Side chain swaps in a minibinder against YaaA

This site on the peroxide stress protein YaaA from Micrococcales posed a mixed chemical problem: a binder had to cover hydrophobic side chains while accommodating nearby lysines, acidic groups and polar loop backbone. All changes in binding described here, like the structures behind them, were computed from predicted interfaces rather than measured.

Target sequence: MLVLLPPSETKRPGGVGVSIDKAAIIWAALDPARDVAVKALIQLCQDEEAAAKSLKLGKTNRKDIQANLEIMTSGTMPALQRYTGVLYDALGYDELSKDALQRAENQMFIQSSLFGLVPAMERIPYYRLSAGSLLPGVSLSRLWADAHKDVWPRLKGQILDMRSKAYVSLNPIPKDKDSFFLEVLDANSGRALNHFNKKAKGAFAKAFLETGLQSSSEIPMVAKRAGLEARVSGRIVELFVPAGF

Starting 93-residue minibinder: GEDEDEDEDEDEEDGVLTKKDYKELFDLIRKALKLAREGKTGSEEYRNTAKWIRDILLYMLKSFIRRDLYDPEAVALVYELARAFGVDDSRLR

Predicted starting complex, target first:
């Protein structure tokens, strides 16, 4: 079973991997769309005021404009290591076993607003761009929908979509795929608080990587290992956060 | 709100929490204070609310360290709030 994760706006700096000007991110089918997105981002970042507004930058992250300008030549690291934030802290990249890292390489993908779908262990640079950011002259949703026509057929078997609705809309899974959408719920109020929504996704993703998941029938077992409960209802996976989680 | 997406991936303001996360944290704190004024600090509802507050505050403190964001006023406030909700000093590092 394959798992799709959302990205995070916050990222670990640095990376010792080869820059993307010397080694392109897989898959080659995405190269034209990635070139469009990266070029538009670099062009936006030539105007510091326009970039700060479009990227919603404040005092502490203005340095991200320069990071975007250097994106082609800066060092890289695995996408799963690159992203930080509540989900990724709960996933705990630095604590993953070798078997978990191998499952991440083969069974986990992250939707980047800048790069489209990326295998979780594929190396990426530091960058700043969200699903809601405006790139002049570019519709990210159209760009990624068109570009992934040749990528979705490569993703075989059942797909568990753990992306936020913003990233689902940015690159919808084709209707002919055997996919499930994961919703995080509070057992009492229905909708989980945003922080614990992200924490639960990270905990489930960790349990998935450490134990493996072959089909949707195993989802309740994986959830239990994460300290959660899950129910599969048609094409929706309901992930319940207990009160003391 | 009813109009907001439940798993919104907006950027963390100042690299720590999103605006939605801050709103939800303040709502939790108000709920805990209301329960305390009602004499319900021994209730399961209070204990669960306090645990959620502690978890968010610990994440904030770890994020300050990870991102090298040492605003002394913000760190001191979050530290005091964490202690008020039962986080001991050993967990604050």
């Amino acid at each position: 079973m394959l798992v799709l994760l959302p990205p995070s706006e916050t990222k670990r700096p640095g990376g010792v991997g080869v820059s993307i000007d010397k080694a392109a991110i897989i898959w080659a089918a995405l190269d034209p769309a990635r070139d469009v997105a990266v070029k538009a981002l670099i062009q936006l970042c030539q105007d510091e005021e326009a970039a700060a507004k479009s990227l919603k930058l404040g005092k502490t992250n203005r340095k991200d404009i320069q990071a975007n300008l250097e994106i082609m030549t800066s060092g890289t690291m695995p996408a799963l290591q690159r992203y930080t934030g509540v989900l990724y802290d709960a996933l705990g990249y630095d604590e993953l076993s070798k078997d978990a890292l191998q499952r991440a390489e083969n069974q986990m993908f992250i939707q980047s607003s800048l790069f489209g779908l990326v295998p979780a262990m594929e190396r990426i640079p530091y960058y700043r761009l969200s699903a809601g950011s405006l790139l002049p002259g570019v519709s990210l949703s159209r760009l990624w929908a068109d570009a992934h026509k040749d990528v979705w057929p490569r993703l075989k078997g059942q797909i568990l979509d753990m992306r936020s609705k913003a990233y689902v809309s940015l690159n919808p899974i084709p209707k002919d795929k055997d996919s499930f959408f994961l919703e995080v719920l509070d057992a009492n109020s229905g909708r989980a608080l945003n922080h614990f929504n992200k924490k639960a996704k990270g905990a489930f993703a960790k349990a998935f990587l450490e134990t493996g998941l072959q089909s949707s029938s195993e989802i309740p077992m994986v959830a239990k290992r994460a300290g959660l409960e899950a129910r599969v209802s048609g094409r929706i996976v309901e992930l319940f956060v207990p009160a003391g989680f | 709100g009813e109009d907001e997406d439940e798993d919104e991936d907006e950027d963390e303001e100042d690299g720590v929490l999103t605006k939605k996360d801050y709103k939800e944290l303040f709502d939790l704190i108000r709920k805990a204070l209301k329960l305390a004024r009602e004499g319900k600090t021994g209730s399961e509802e209070y204990r669960n609310t306090a645990k959620w507050i502690r978890d968010i505050l610990l994440y904030m403190l770890k994020s300050f360290i990870r991102r090298d964001l040492y605003d002394p006023e913000a760190v001191a406030l979050v530290y005091e709030l964490a202690r008020a909700f039962g986080v001991d000093d050993s967990r604050l590092r």

Each design was made from the incumbent, the best sequence up to that point. Target residues are labelled as such, and all others belong to the binder.

1. D55Y/R66V changed helix 3, where D55 lay against target F196 and formed a salt bridge with target K199, and R66 paired with target D89. Computed binding went down sharply, and no reliable pose emerged. Neither replacement carried a charge, so the loss of ion pairing was a likely cause.

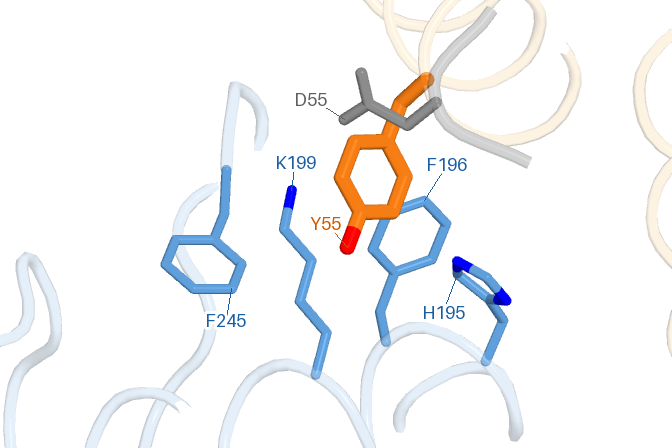
D55Y on the incumbent's pose near target H195, F196 and K199, with the old side chain gray, the new one orange and target residues blue. Here and below, any dashes link polar atoms that lie close in one sampled model; the text goes by what most predictions agree on, which may be fewer bonds.

2. D5H/D55A replaced D5 in helix 1, which had no consistent target contact, and D55, the partner of target K199. The design scored far below the incumbent and could not be placed with confidence. Alanine's inability to form a salt bridge made D55A the likelier culprit.

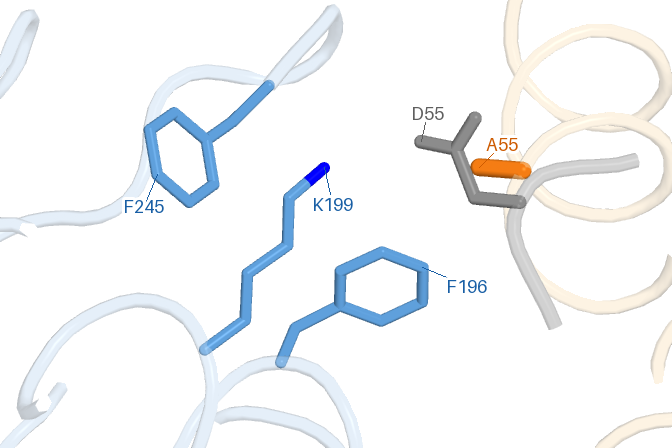
D55A on the incumbent's pose, beside target F196, K199 and F245.

3. E12D/K20E shortened a loop residue that grazed target T10, G85 and V86, and reversed the charge of a helix 2 lysine resting on target N194. The pair was predicted to weaken binding greatly, leaving the pose uncertain. Another carboxylate near D21 and E24 may have crowded too much negative charge together.

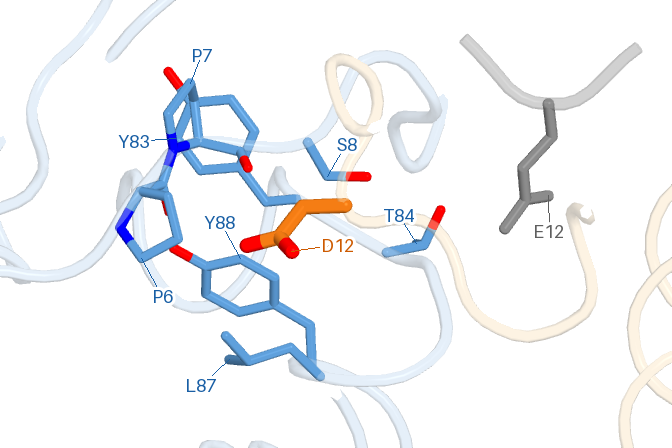
E12D on the incumbent's pose, near target P7, S8, T84 and L87.

4. G15N/D55M altered a loop glycine that brushed target T10, along with the aspartate facing target F196 and K199. This was computed to be strongly unfavorable, with no dependable pose. Methionine could in principle cover an aromatic ring but, like tyrosine and alanine, offered the lysine no countercharge.

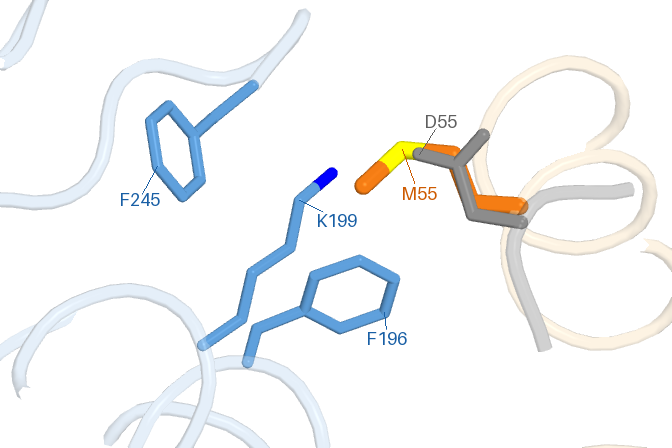
D55M on the incumbent's pose, with target F196, K199 and F245.

5. K51W/W52I changed neighbors in helix 3. K51 touched target G244 and hydrogen-bonded to the backbone of target F245, close to the like charge of target K199, while W52 covered target L193 and F196. Computed binding went down. In a shifted pose, W51 still met target G244, I52 kept the old tryptophan's partners, and D55 gained a hydrogen bond to target H195. However, the backbone bond was gone and I56 left target F196, which may have outweighed any relief of charge repulsion.

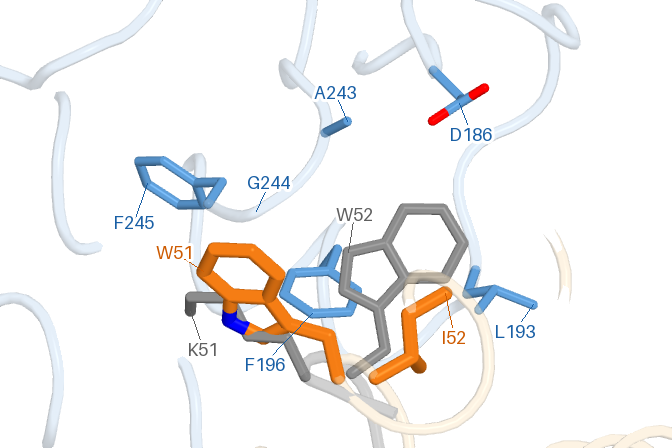
K51W/W52I with target L193, F196, G244 and F245.

6. E12N/N48D removed a charge from the loop skimming target T10, G85 and V86, and added one where helix 3 met target A243. It scored far below the incumbent. Without a trustworthy pose the reason was unclear, though D48 may have been poorly suited to the nonpolar side chains at the target's C-terminal end.

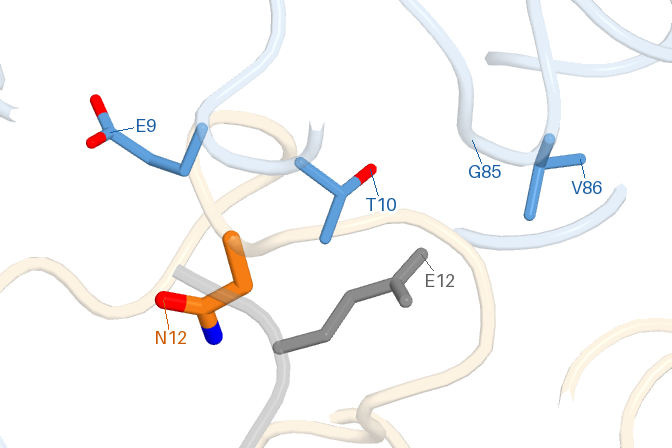
E12N on the incumbent's pose, near target E9, T10, G85 and V86.

7. E6D/R66K kept the charges of E6 in helix 1, paired with target R191, and R66, paired with target D89. Computed binding went down steeply, and the binder had no convincing placement. Salt bridges depend on reach and geometry as well as sign, so either shorter side chain may have missed its partner.

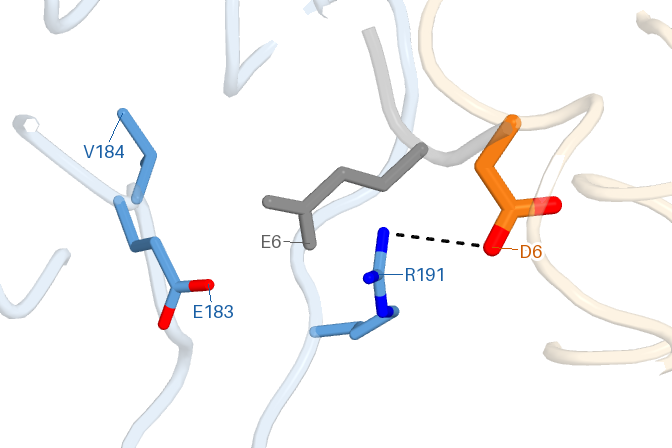
E6D with target E183, V184 and R191.

8. D11S/E24W replaced a loop aspartate lying against the like-charged target E9, and a helix 2 glutamate that contacted target L193 and N194 and hydrogen-bonded to the latter's backbone. The swaps were computed to be highly unfavorable, and the pose was unresolved. Tryptophan probably could not reproduce the glutamate's hydrogen bond, and may also have been too bulky.

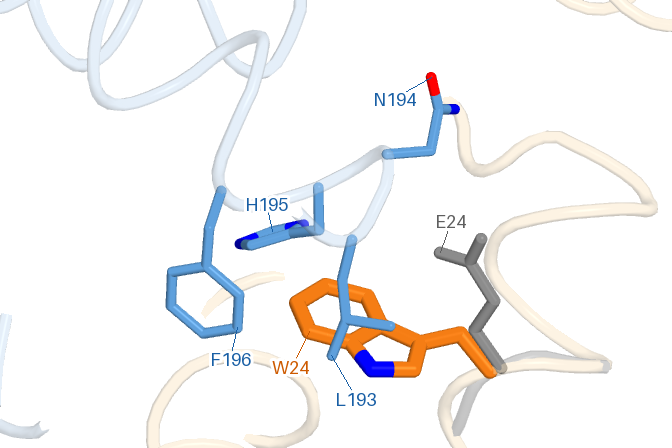
E24W on the incumbent's pose, against target L193, N194, H195 and F196.

9. D9N/D11N turned two acids into amides, one in helix 1 touching target S164 and the other beside target E9. This was predicted to weaken binding severely, with no reliable pose. Relieving repulsion might have been expected to help, so the contacts did not explain the result.

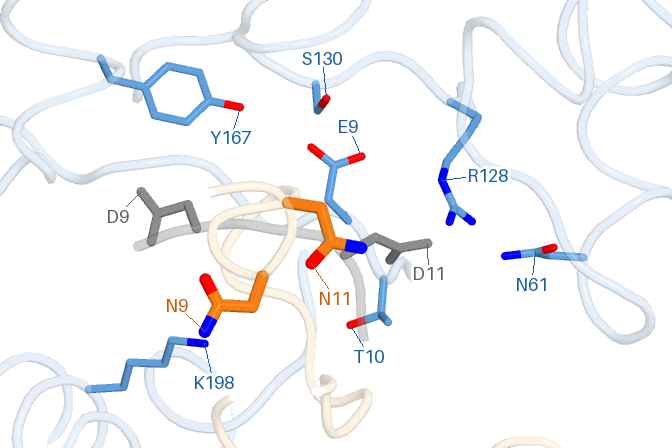
D9N/D11N on the incumbent's pose, among target E9, R128, S130, Y167 and K198.

10. D11F/L28G made the neighbor of target E9 aromatic and removed a helix 2 side chain that leaned on target L193. The design scored far below the incumbent and lacked a credible pose. Glycine gives up hydrophobic contact and tends to destabilize helices, although F11 could also have contributed.

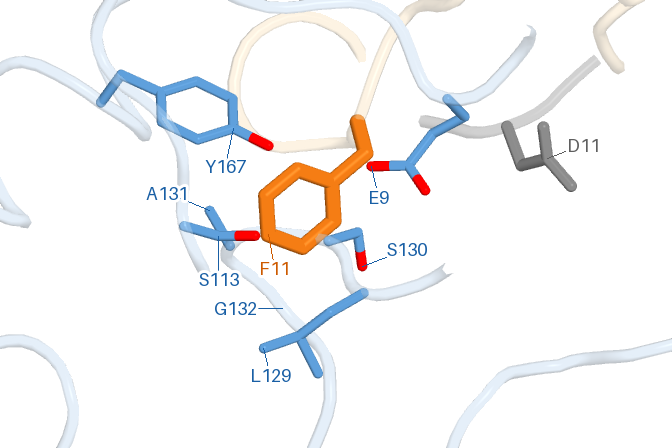
D11F on the incumbent's pose, near target E9, S130, A131 and Y167.

11. L69D/E80A replaced a loop leucine resting on target T60 and a helix 4 glutamate with no regular target contact. Computed binding went up, and both swaps were carried forward in the new incumbent. D69 only grazed target T60, while E8 gained a hydrogen bond to target N197 and R67 came away from target T10. Aspartate may have suited this polar edge better than leucine, but neither swap was tested alone.

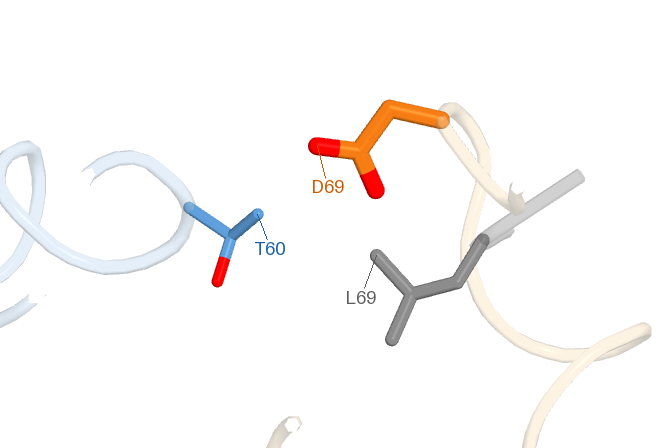
L69D beside target T60.

12. L28V/K51V put valines in place of the leucine on target L193 and the lysine that now hydrogen-bonded to the backbone of target G244 and F245. The combination was computed to be very unfavorable and gave no clear pose. Valine's short reach, lack of a side chain donor and modest helix propensity were all plausible causes.

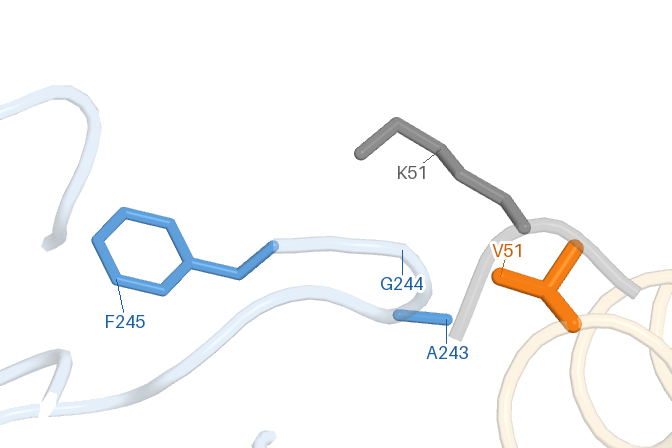
K51V with target A243, G244 and F245.

13. E24F/K51A exchanged side chains that both bonded to target backbone, E24 at target N194 and K51 at target G244 and F245. Computed binding went down by a wide margin, and the placement was uncertain. Neither new side chain could hydrogen-bond, suggesting that at least one of these polar anchors mattered.

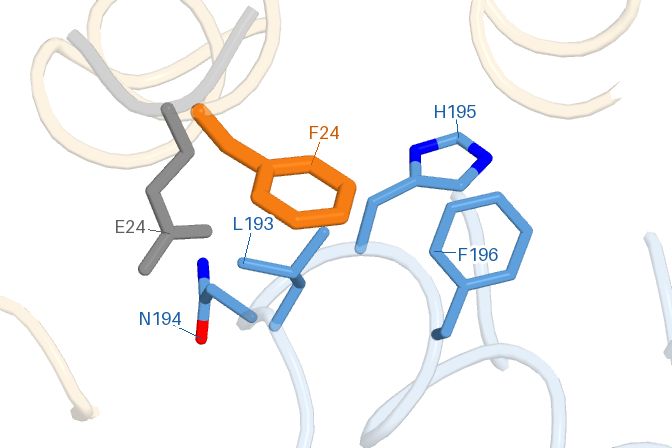
E24F on the incumbent's pose, beside target L193, N194, H195 and F196.

14. K20H/E24Y changed the helix 2 pair around target N194, with E24 also touching target L193. It scored far below the incumbent. The binder adopted a different pose, with H20 against target R191 and Y24 hydrogen-bonded to target D186 while still meeting target L193. These contacts apparently did not make up for the original hold on target N194.

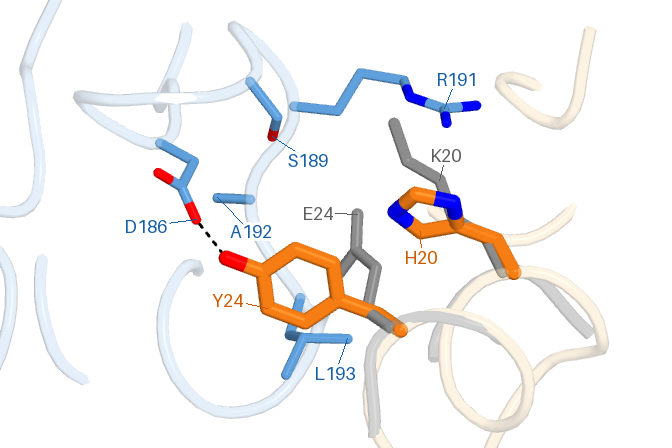
K20H/E24Y near target D186, R191 and L193, with the old binder overlaid on the new pose.

15. E4K/D7L replaced helix 1 acids that lightly touched target R191 and N194, respectively. The swaps were predicted to weaken binding substantially. The pose shifted: K4 found no lasting partner, L7 met target A166 and E10 met target S164, while E8 lost its contacts with target S164 and N197, and D9 its hydrogen bond to target S164. A less acidic segment may have been less attracted to the site's basic residues.

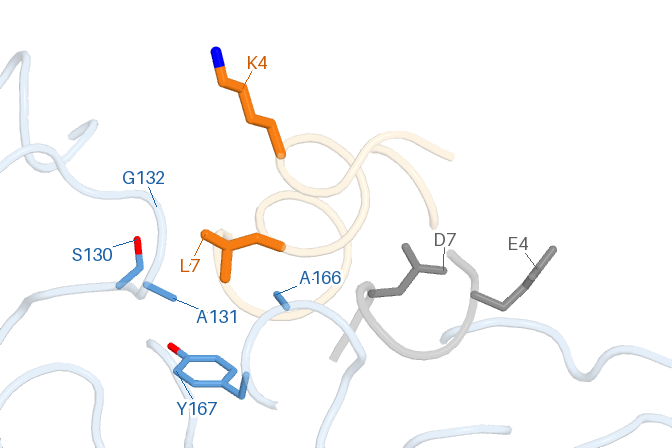
E4K/D7L with target S130, A166 and Y167, the old binder overlaid on the new pose.

16. G1W/D5H changed the N-terminal glycine, which had no stable contact, and an aspartate just brushing target S164 and K165. Computed binding stayed about level, and the incumbent was kept. Neither new residue engaged the target. E8 and D9 lost their hydrogen bonds to target N197 and S164, and D9 left target Y167, so those contacts appeared dispensable. The tolerance of D5H here also pointed toward D55A as the problem in design 2.

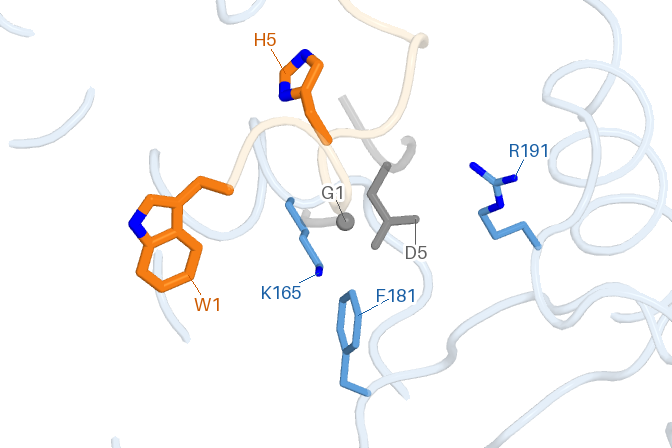
G1W/D5H with target K165, F181 and R191.

17. E12D/R67N altered two loop residues with only glancing contacts, E12 at target E9 and T10 and R67 at target T60. The design scored far above the incumbent and replaced it. In a shifted pose, D12 lay against target N194 and hydrogen-bonded to it, while N67 had no steady partner. E13 reached target S130 and the backbone of target A131 despite approaching target E9, and E8 and D9 gave up the same contacts as in design 15. A better seating of the acidic loop was a plausible reason. Still, E12D had also appeared in design 3, with another partner swap and an earlier background, so it could not take the credit alone.

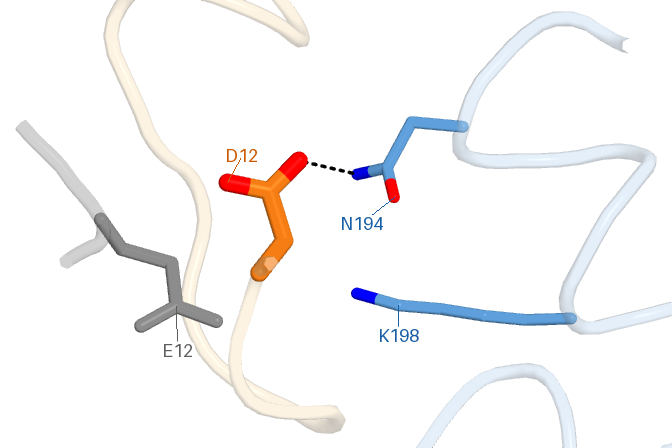
E12D with target N194 and K198, the old binder overlaid on the new pose.

The best overall was design 17, which carried E12D/R67N/L69D/E80A, scored far above the start and had a confidently predicted interface.

Final sequence: GEDEDEDEDEDDEDGVLTKKDYKELFDLIRKALKLAREGKTGSEEYRNTAKWIRDILLYMLKSFIRNDDYDPEAVALVYALARAFGVDDSRLR

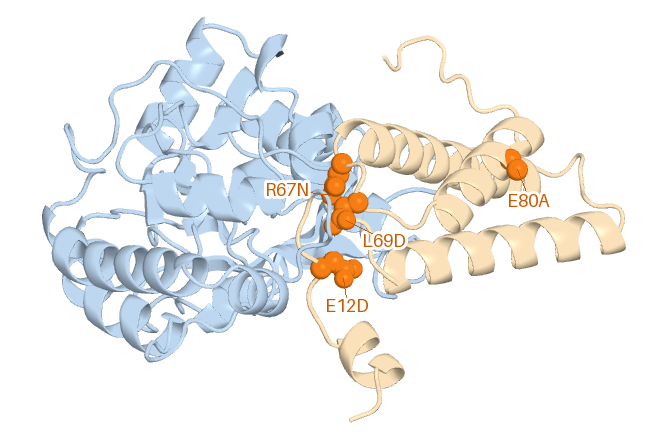
The final complex, with the target pale blue, the binder pale orange and side chains that differ from the start as orange spheres.

Taken together, the predictions favored a hydrophobic center ringed by closely fitted polar groups. In the final model, L28, W52 and I56 covered the patch formed by target L193, H195 and F196, and Y59 lay over target G85, V86 and H195. Around these large nonpolar and aromatic side chains, the preferred arrangement kept aspartate at 55 for target K199, arginine at 66 for target D89, lysine at 20 and glutamate at 24 for target N194, and lysine at 51 for the backbone of target G244.

In the loops, the predictions favored acidic side chains able to accept hydrogen bonds. Residues 11 to 14 engaged target N194, Y167 and nearby backbone, while D68 and D69 bonded to the target loop spanning G58 to T60. The changes to avoid, all judged from paired swaps, were uncharged residues at 55, aromatics at 24, nonpolar residues at 51, smaller side chains at 28, 52 or 66, and loss of negative charge between positions 7 and 12.